# Side-chain replacements in a minibinder against a glyoxalase-like protein

The target is a glyoxalase-like domain-containing protein from Thermobispora bispora: MIEVHTVTFDSHDPYRIARWWSDALGWPMGEGGPEDDEILVERPGGRPHLLFQRVPEGKSVKNRLHLDLRPADRTRDEEVERLIALGATLHEDHRFSDGTGWVVLLDPDGNEFCVCRSDAERAAGPS

The starting design is a 64-residue minibinder: GETRTAELEAKNMSDKYASPDEWLDAVLSPDNPHWRELFEDRDTAIFRVVDADGTVLAERTVEQ

Modelled complex:
């Protein structure tokens, strides 16, 4: 048996982007500071965590992996607005007229991620 | 099964798409991780891009 321990992000400034994800997810940051080469953002209740590590390379093309996020205690649209206010960028808006669909945001490093309907919204179905 | 219909608003199309048809092709790609939820428990779905006047600019029918 093997398990996913972390989802690892490469960054020019891992502390800065880790702090953003910690605020976005409400997950505590691991020990470390701005000069460290690796910063952990710890998922409550266990793995997988997020790991941010310093690299010299920048991002030049879209990522081939991305996170799909579901709000736990907000609607999708409330979560999208909150994340944009925190510093995410609206990248693609795939929201359908009946309330289904998803939004693609960029984190402050330009990494793509999706915000989907919450479980409550999925259970209620289209409006 | 029954058919689902849903619409995207043309004003929300990203500049990376050359047309509403290209946008629908990307959204409805089988490589889309949201593929299963596109049907909302129906066998068939119809997706449209519409403008502010309700004019259909593109349409696709997909089957599960």
């Amino acid at each position: 048996m093997i398990e996913v321990h972390t989802v690892t992000f490469d960054s020019h400034d891992p502390y800065r982007i880790a702090r953003w994800w910690s605020d976005a997810l409400g997950w505590p940051m691991g020990e470390g500071g701005p000069e460290d080469d690796e910063i952990l953002v710890e998922r409550p209740g266990g793995r997988p965590h997020l790991l941010f590590q310093r690299v010299p390379e920048g991002k030049s093309v879209k990522n081939r992996l991305h996170l799909d996020l579901r709000p736990a205690d907000r609607t999708r649209d409330e979560e999208v607005e909150r994340l944009i206010a925190l510093g995410a960028t609206l990248h693609e808006d795939h929201r359908f007229s009946d309330g289904t669909g998803w939004v693609v945001l960029l984190d402050p490093d330009g990494n793509e991620f999706c915000v989907c309907r919450s479980d409550a919204e999925r259970a209620a179905g289209p409006s | 099964g029954e058919t689902r219909t849903a619409e995207l608003e043309a004003k929300n199309m990203s500049d990376k798409y050359a047309s509403p048809d290209e946008w629908l092709d990307a959204v409805l790609s089988p490589d889309n991780p949201h593929w299963r939820e596109l049907f909302e428990d129906r066998d068939t779905a119809i997706f449209r891009v519409v403008d502010a006047d309700g004019t259909v600019l593109a349409e696709r029918t997909v089957e599960q």

The site centres on the target's H91 to R95 strand, the following loop with F96, S97 and D98, and nearby W102. The binder's first strand makes a backbone hydrogen bond with S97, its helix lies against H94 and W102, and its loops reach E92 and D93 as well as R117 and R122. Nothing here has been measured: all structures and effects on binding are computed. Each variant is built on the best design so far, called the reference.

## N12G/E40I

When N12G/E40I is introduced into the starting design, predicted binding weakens. Glycine keeps little of the binder loop's contact with target D93, while isoleucine lies against target G125 and P126 but cannot keep the salt bridge from E40 to target R117. Either loss could be responsible.

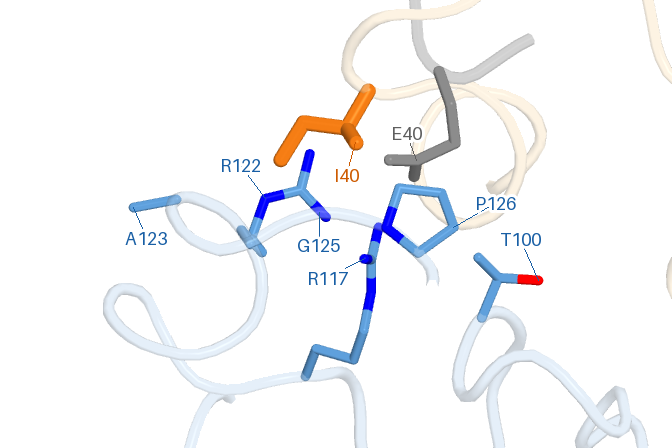
E40I is shown near target T100, R117, G125 and P126, with the old side chain gray, the new one orange and target residues blue. In every panel, a dashed line is a polar contact in that particular model; the discussion ignores those that don't recur across predictions.

## R4M/E40Q

Compared with the reference, R4M/E40Q is predicted to reduce affinity sharply. In the reference, binder R4 pairs with target D98 and binder E40 with target R117. Removing both charges plausibly costs two anchors, but the variant cannot be placed reliably on the target, so its contacts are unknown.

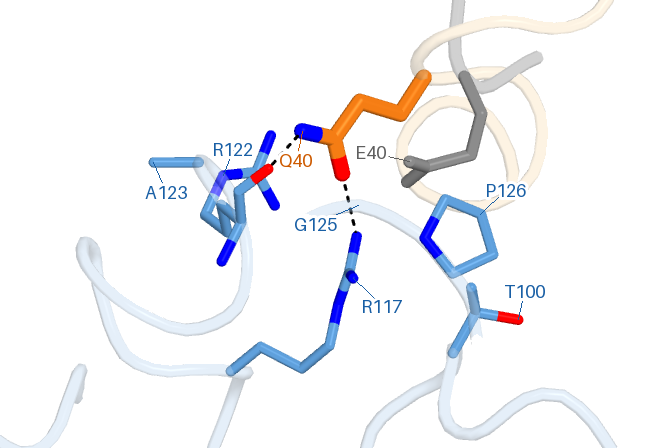
E40Q is shown with target T100, R117, R122 and P126.

## N12Q

N12Q stabilizes the modelled complex and becomes the reference. Asparagine in this binder loop simply rests against target D93, whereas glutamine hydrogen-bonds to that side chain and to the target backbone at D93 and R95. The extra methylene probably brings the amide within reach of the strand.

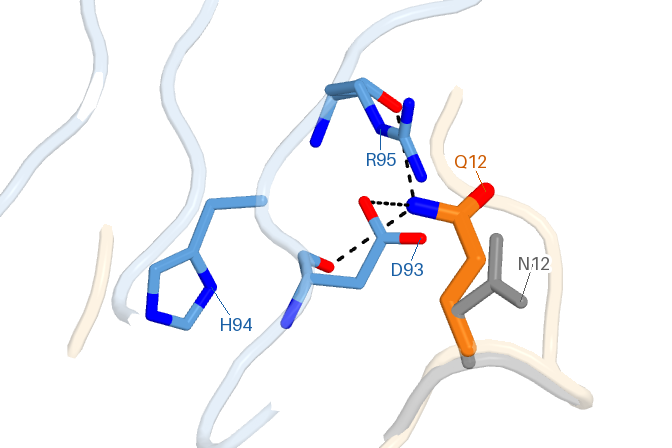
N12Q is shown beside target D93, H94 and R95.

## Q12N/P30R

As a variant of the reference, Q12N/P30R is a weaker predicted binder. Returning to asparagine gives up the hydrogen bonds to target D93 and R95. Binder loop position 30 has no lasting contact as either proline or arginine, so the reversion is the likelier cause, though an effect on loop shape remains possible.

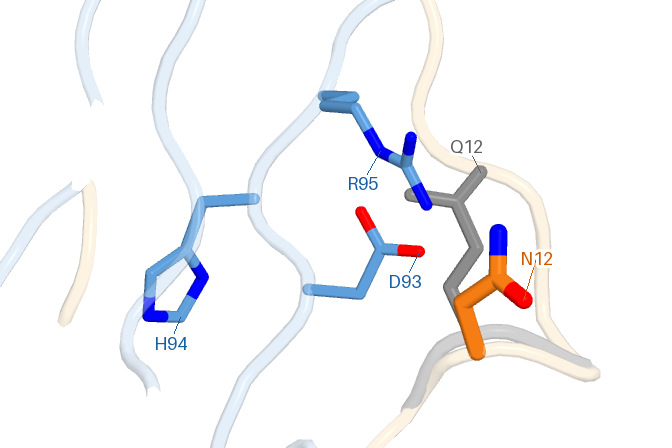
Q12N is shown with target D93, H94 and R95.

## W23L

Carrying W23L, the binder is expected to bind worse than the reference. The tryptophan in its helix both lies against target H94 and hydrogen-bonds to it. Leucine, smaller and without a side-chain donor, only grazes target D93 and H94, which suggests that hydrophobicity alone is not enough here.

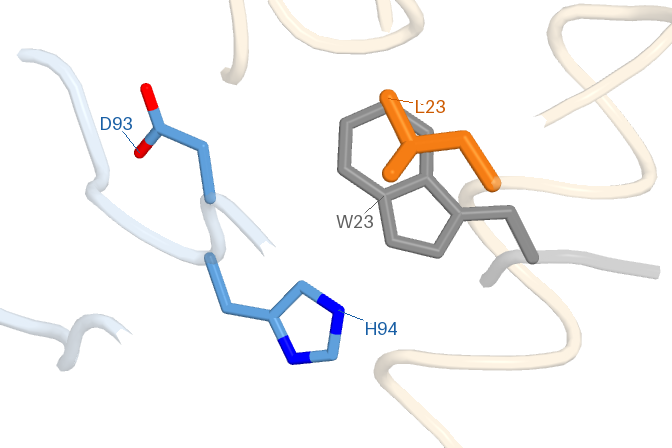
W23L is shown beside target D93 and H94.

## V27E

With V27E introduced into the helix, predicted binding is greatly weakened. Valine sits against target H94 and F96. Glutamate hydrogen-bonds to H94 but leaves F96, and the hydrogen bonds from binder W23 to target H94 and binder Y17 to target E92 disappear. One new bond probably cannot repay the cost of putting a charge on this aromatic surface.

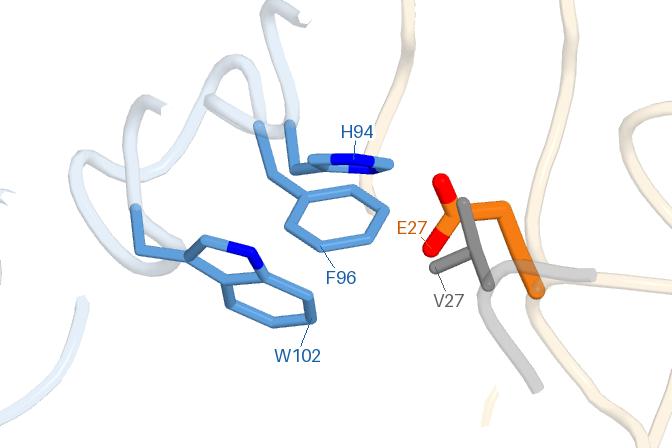
V27E is shown with target H94, F96 and W102.

## E7H

E7H is predicted to enhance affinity over the reference and is carried forward with N12Q. This strand position already holds target S97 through backbone hydrogen bonds. Histidine keeps those, adds another hydrogen bond and packs against the serine, while binder L8 gains contact with target R95. The side chain seems to reinforce the existing backbone pairing.

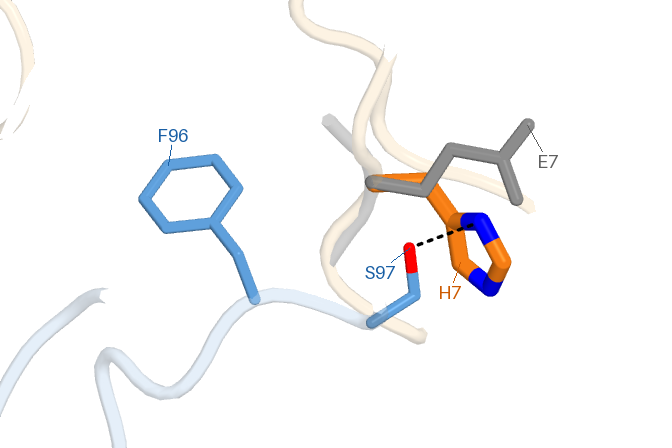
E7H is shown beside target F96 and S97.

## A6P/H7E

A6P/H7E strongly destabilizes the predicted complex, leaving no dependable binding geometry. Binder A6 normally touches target F96 and D98. Glutamate at position 7 was compatible with binding in the earlier models, so suspicion falls on proline, which could distort the strand beside its pairing with target S97. Undoing the histidine presumably adds to the cost.

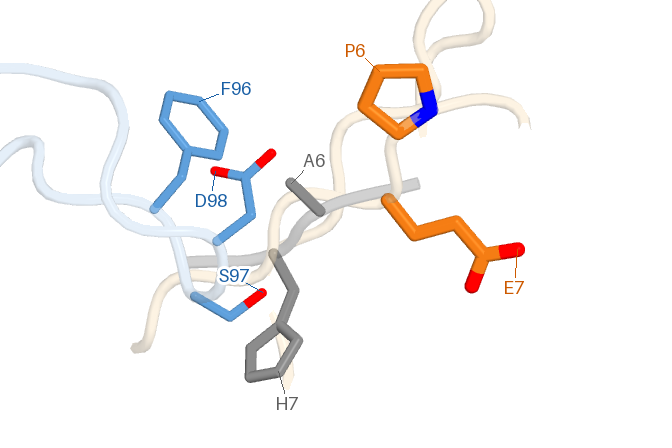
A6P/H7E is laid onto the earlier design's pose, with target F96, S97 and D98.

## E37K

The E37K variant is computed to be a weaker binder than the reference. Glutamate in this loop forms a salt bridge with target R122; lysine loses it and comes close to target R70, another positive charge. Neighbouring binder L38 also leaves target F96 and W102. This basic patch appears to prefer an acidic partner.

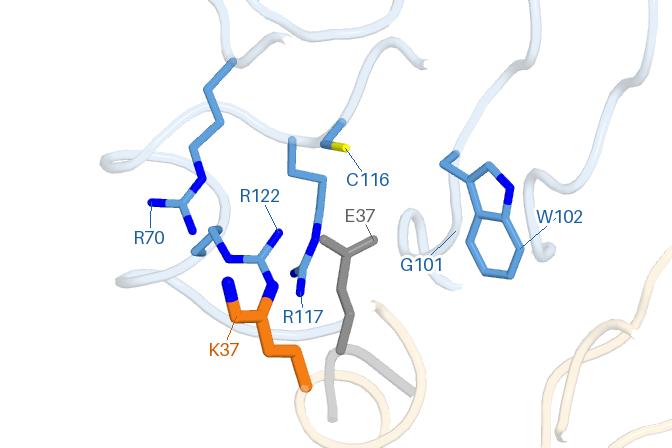
E37K is shown with target R70, W102, R117 and R122.

## A6T

Carrying A6T, the binder is predicted to bind much like the reference, which stays unchanged. Threonine keeps the contacts with target F96 and D98 and adds hydrogen bonds to S97 and D98. However, binder R4 loses its bonds to target D98 and T100, and binder Y17 its hydrogen bond to target E92, so gains and losses may cancel.

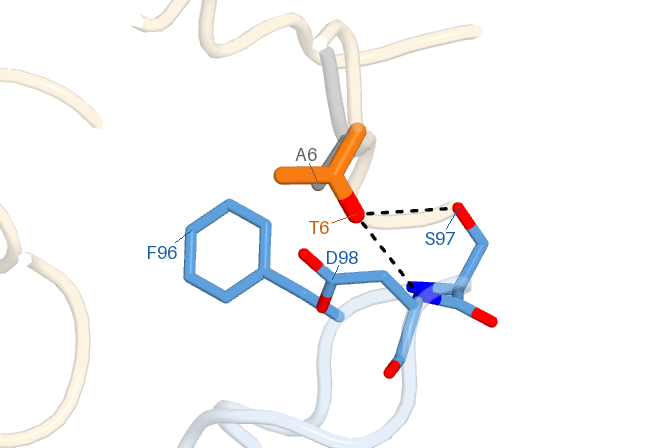
A6T is shown beside target F96, S97 and D98.

## A6K/L8V

When A6K/L8V enters the reference, predicted binding falls steeply, and no trustworthy arrangement of the complex emerges. Both original strand residues touch target F96, with binder L8 also covering target H94 and R95. Lysine may crowd the site and valine may be too short, but their effects cannot be separated.

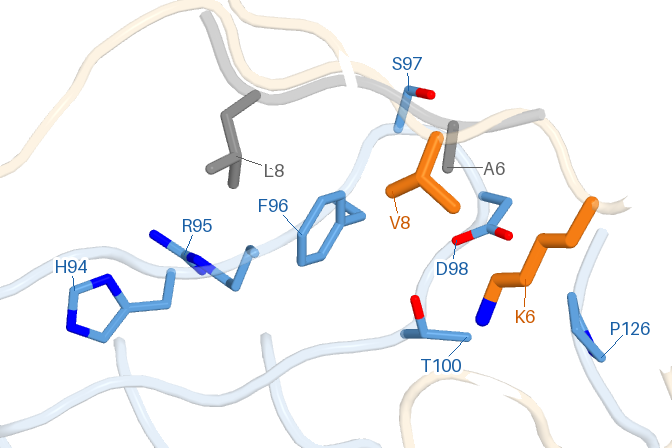
A6K/L8V is laid onto the earlier design's pose, with target H94, R95, F96 and D98.

## Q12R

Relative to the reference, Q12R is predicted to reduce affinity. Arginine gains a salt bridge with target D93, but gives up glutamine's hydrogen bonds to the target backbone and brings a positive charge near target R95. A neutral amide of the right length apparently suits this mixed-charge spot better.

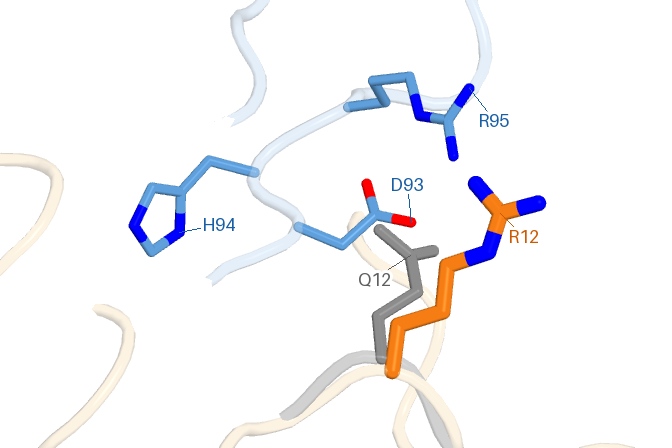
Q12R is shown with target D93, H94 and R95.

## L28A

L28A leaves the stability of the modelled complex essentially unchanged and is not kept. Neither leucine nor alanine at this helix position makes persistent contact with the target, which probably explains the indifference.

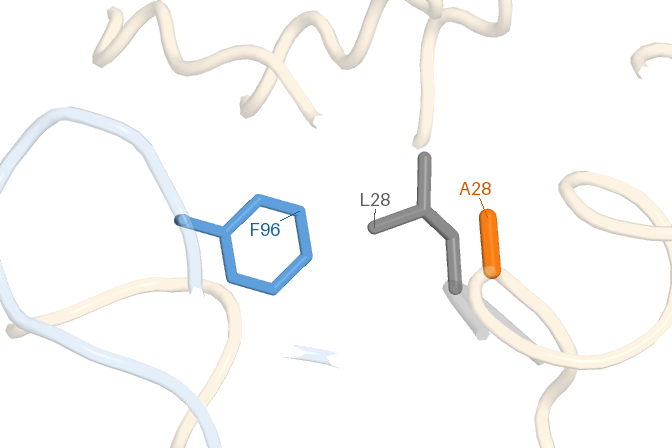
L28A is shown with target F96.

## L8N

As a variant of the reference, L8N is a far weaker predicted binder, with no reliably defined position on the target. Leucine spans target H94, R95 and F96. Asparagine is similar in size but polar, so the result suggests that this strand position needs a nonpolar surface against the rings.

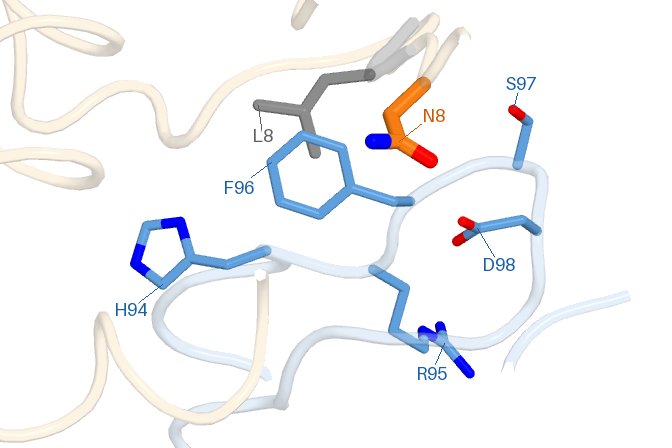
L8N is laid onto the earlier design's pose, with target H94, R95 and F96.

## K16Q/H34L

Carrying K16Q/H34L, the binder is expected to bind better, and both loop replacements join the reference. Glutamine trades lysine's salt bridge with target E92 for a hydrogen bond and close packing. Leucine keeps histidine's contact with target W102 and also reaches C114, while binder E37 gains a backbone hydrogen bond with target G101. Better nonpolar packing may settle that loop, but neither replacement is tested alone.

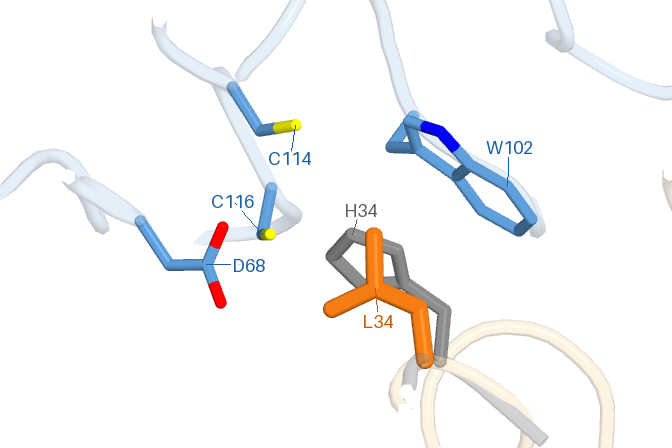
H34L is shown with target D68, W102, C114 and C116.

## Q16M

When Q16M is introduced into the reference, predicted binding is much weakened. Methionine still touches target E92 but loses the hydrogen bond. Binder Y17 and L24 come away from target H94 and F96, respectively, and binder E37 loses its backbone bond to target G101. Lysine and glutamine both give E92 a polar partner, which may help seat the wider interface, though the local change hardly explains so large a drop.

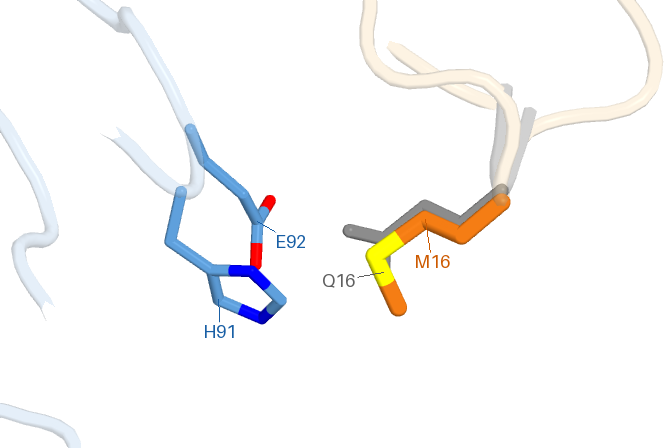
Q16M is shown beside target H91 and E92.

## The resulting design: E7H/N12Q/K16Q/H34L

The best design overall carries these four replacements and is predicted to bind far better than the start, in a confidently modelled complex: GETRTAHLEAKQMSDQYASPDEWLDAVLSPDNPLWRELFEDRDTAIFRVVDADGTVLAERTVEQ

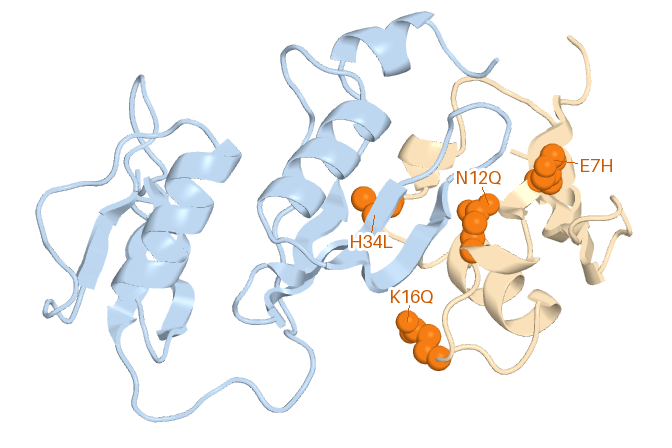
The whole final complex shows the target in pale blue and the binder in pale orange, with side chains that differ from the start as orange spheres.

## What this target wants from a binder

The predictions favor a nonpolar cover over target H94, F96 and W102, supplied by binder L8, V27, L34 and L38, with W23 adding both bulk and a hydrogen bond. Around it they favor well-matched polar groups: binder H7 at target S97, Q12 at the target backbone of D93 and R95, and a hydrogen-bonding side chain at binder position 16 for target E92. Salt bridges from binder R4 to target D98, and from binder E37 to target R117 and R122, complete the interface.

The predictions argue against polarity at binder position 8, an acid at 27, positive charge at 12 or 37, and nonpolar substitutes that drop the hydrogen bonds at 16 or 23. Paired replacements also caution, less conclusively, against proline or lysine at 6 and against removing the charges at 4 and 40. A new hydrogen bond or salt bridge seems to help most when the surrounding contacts survive it.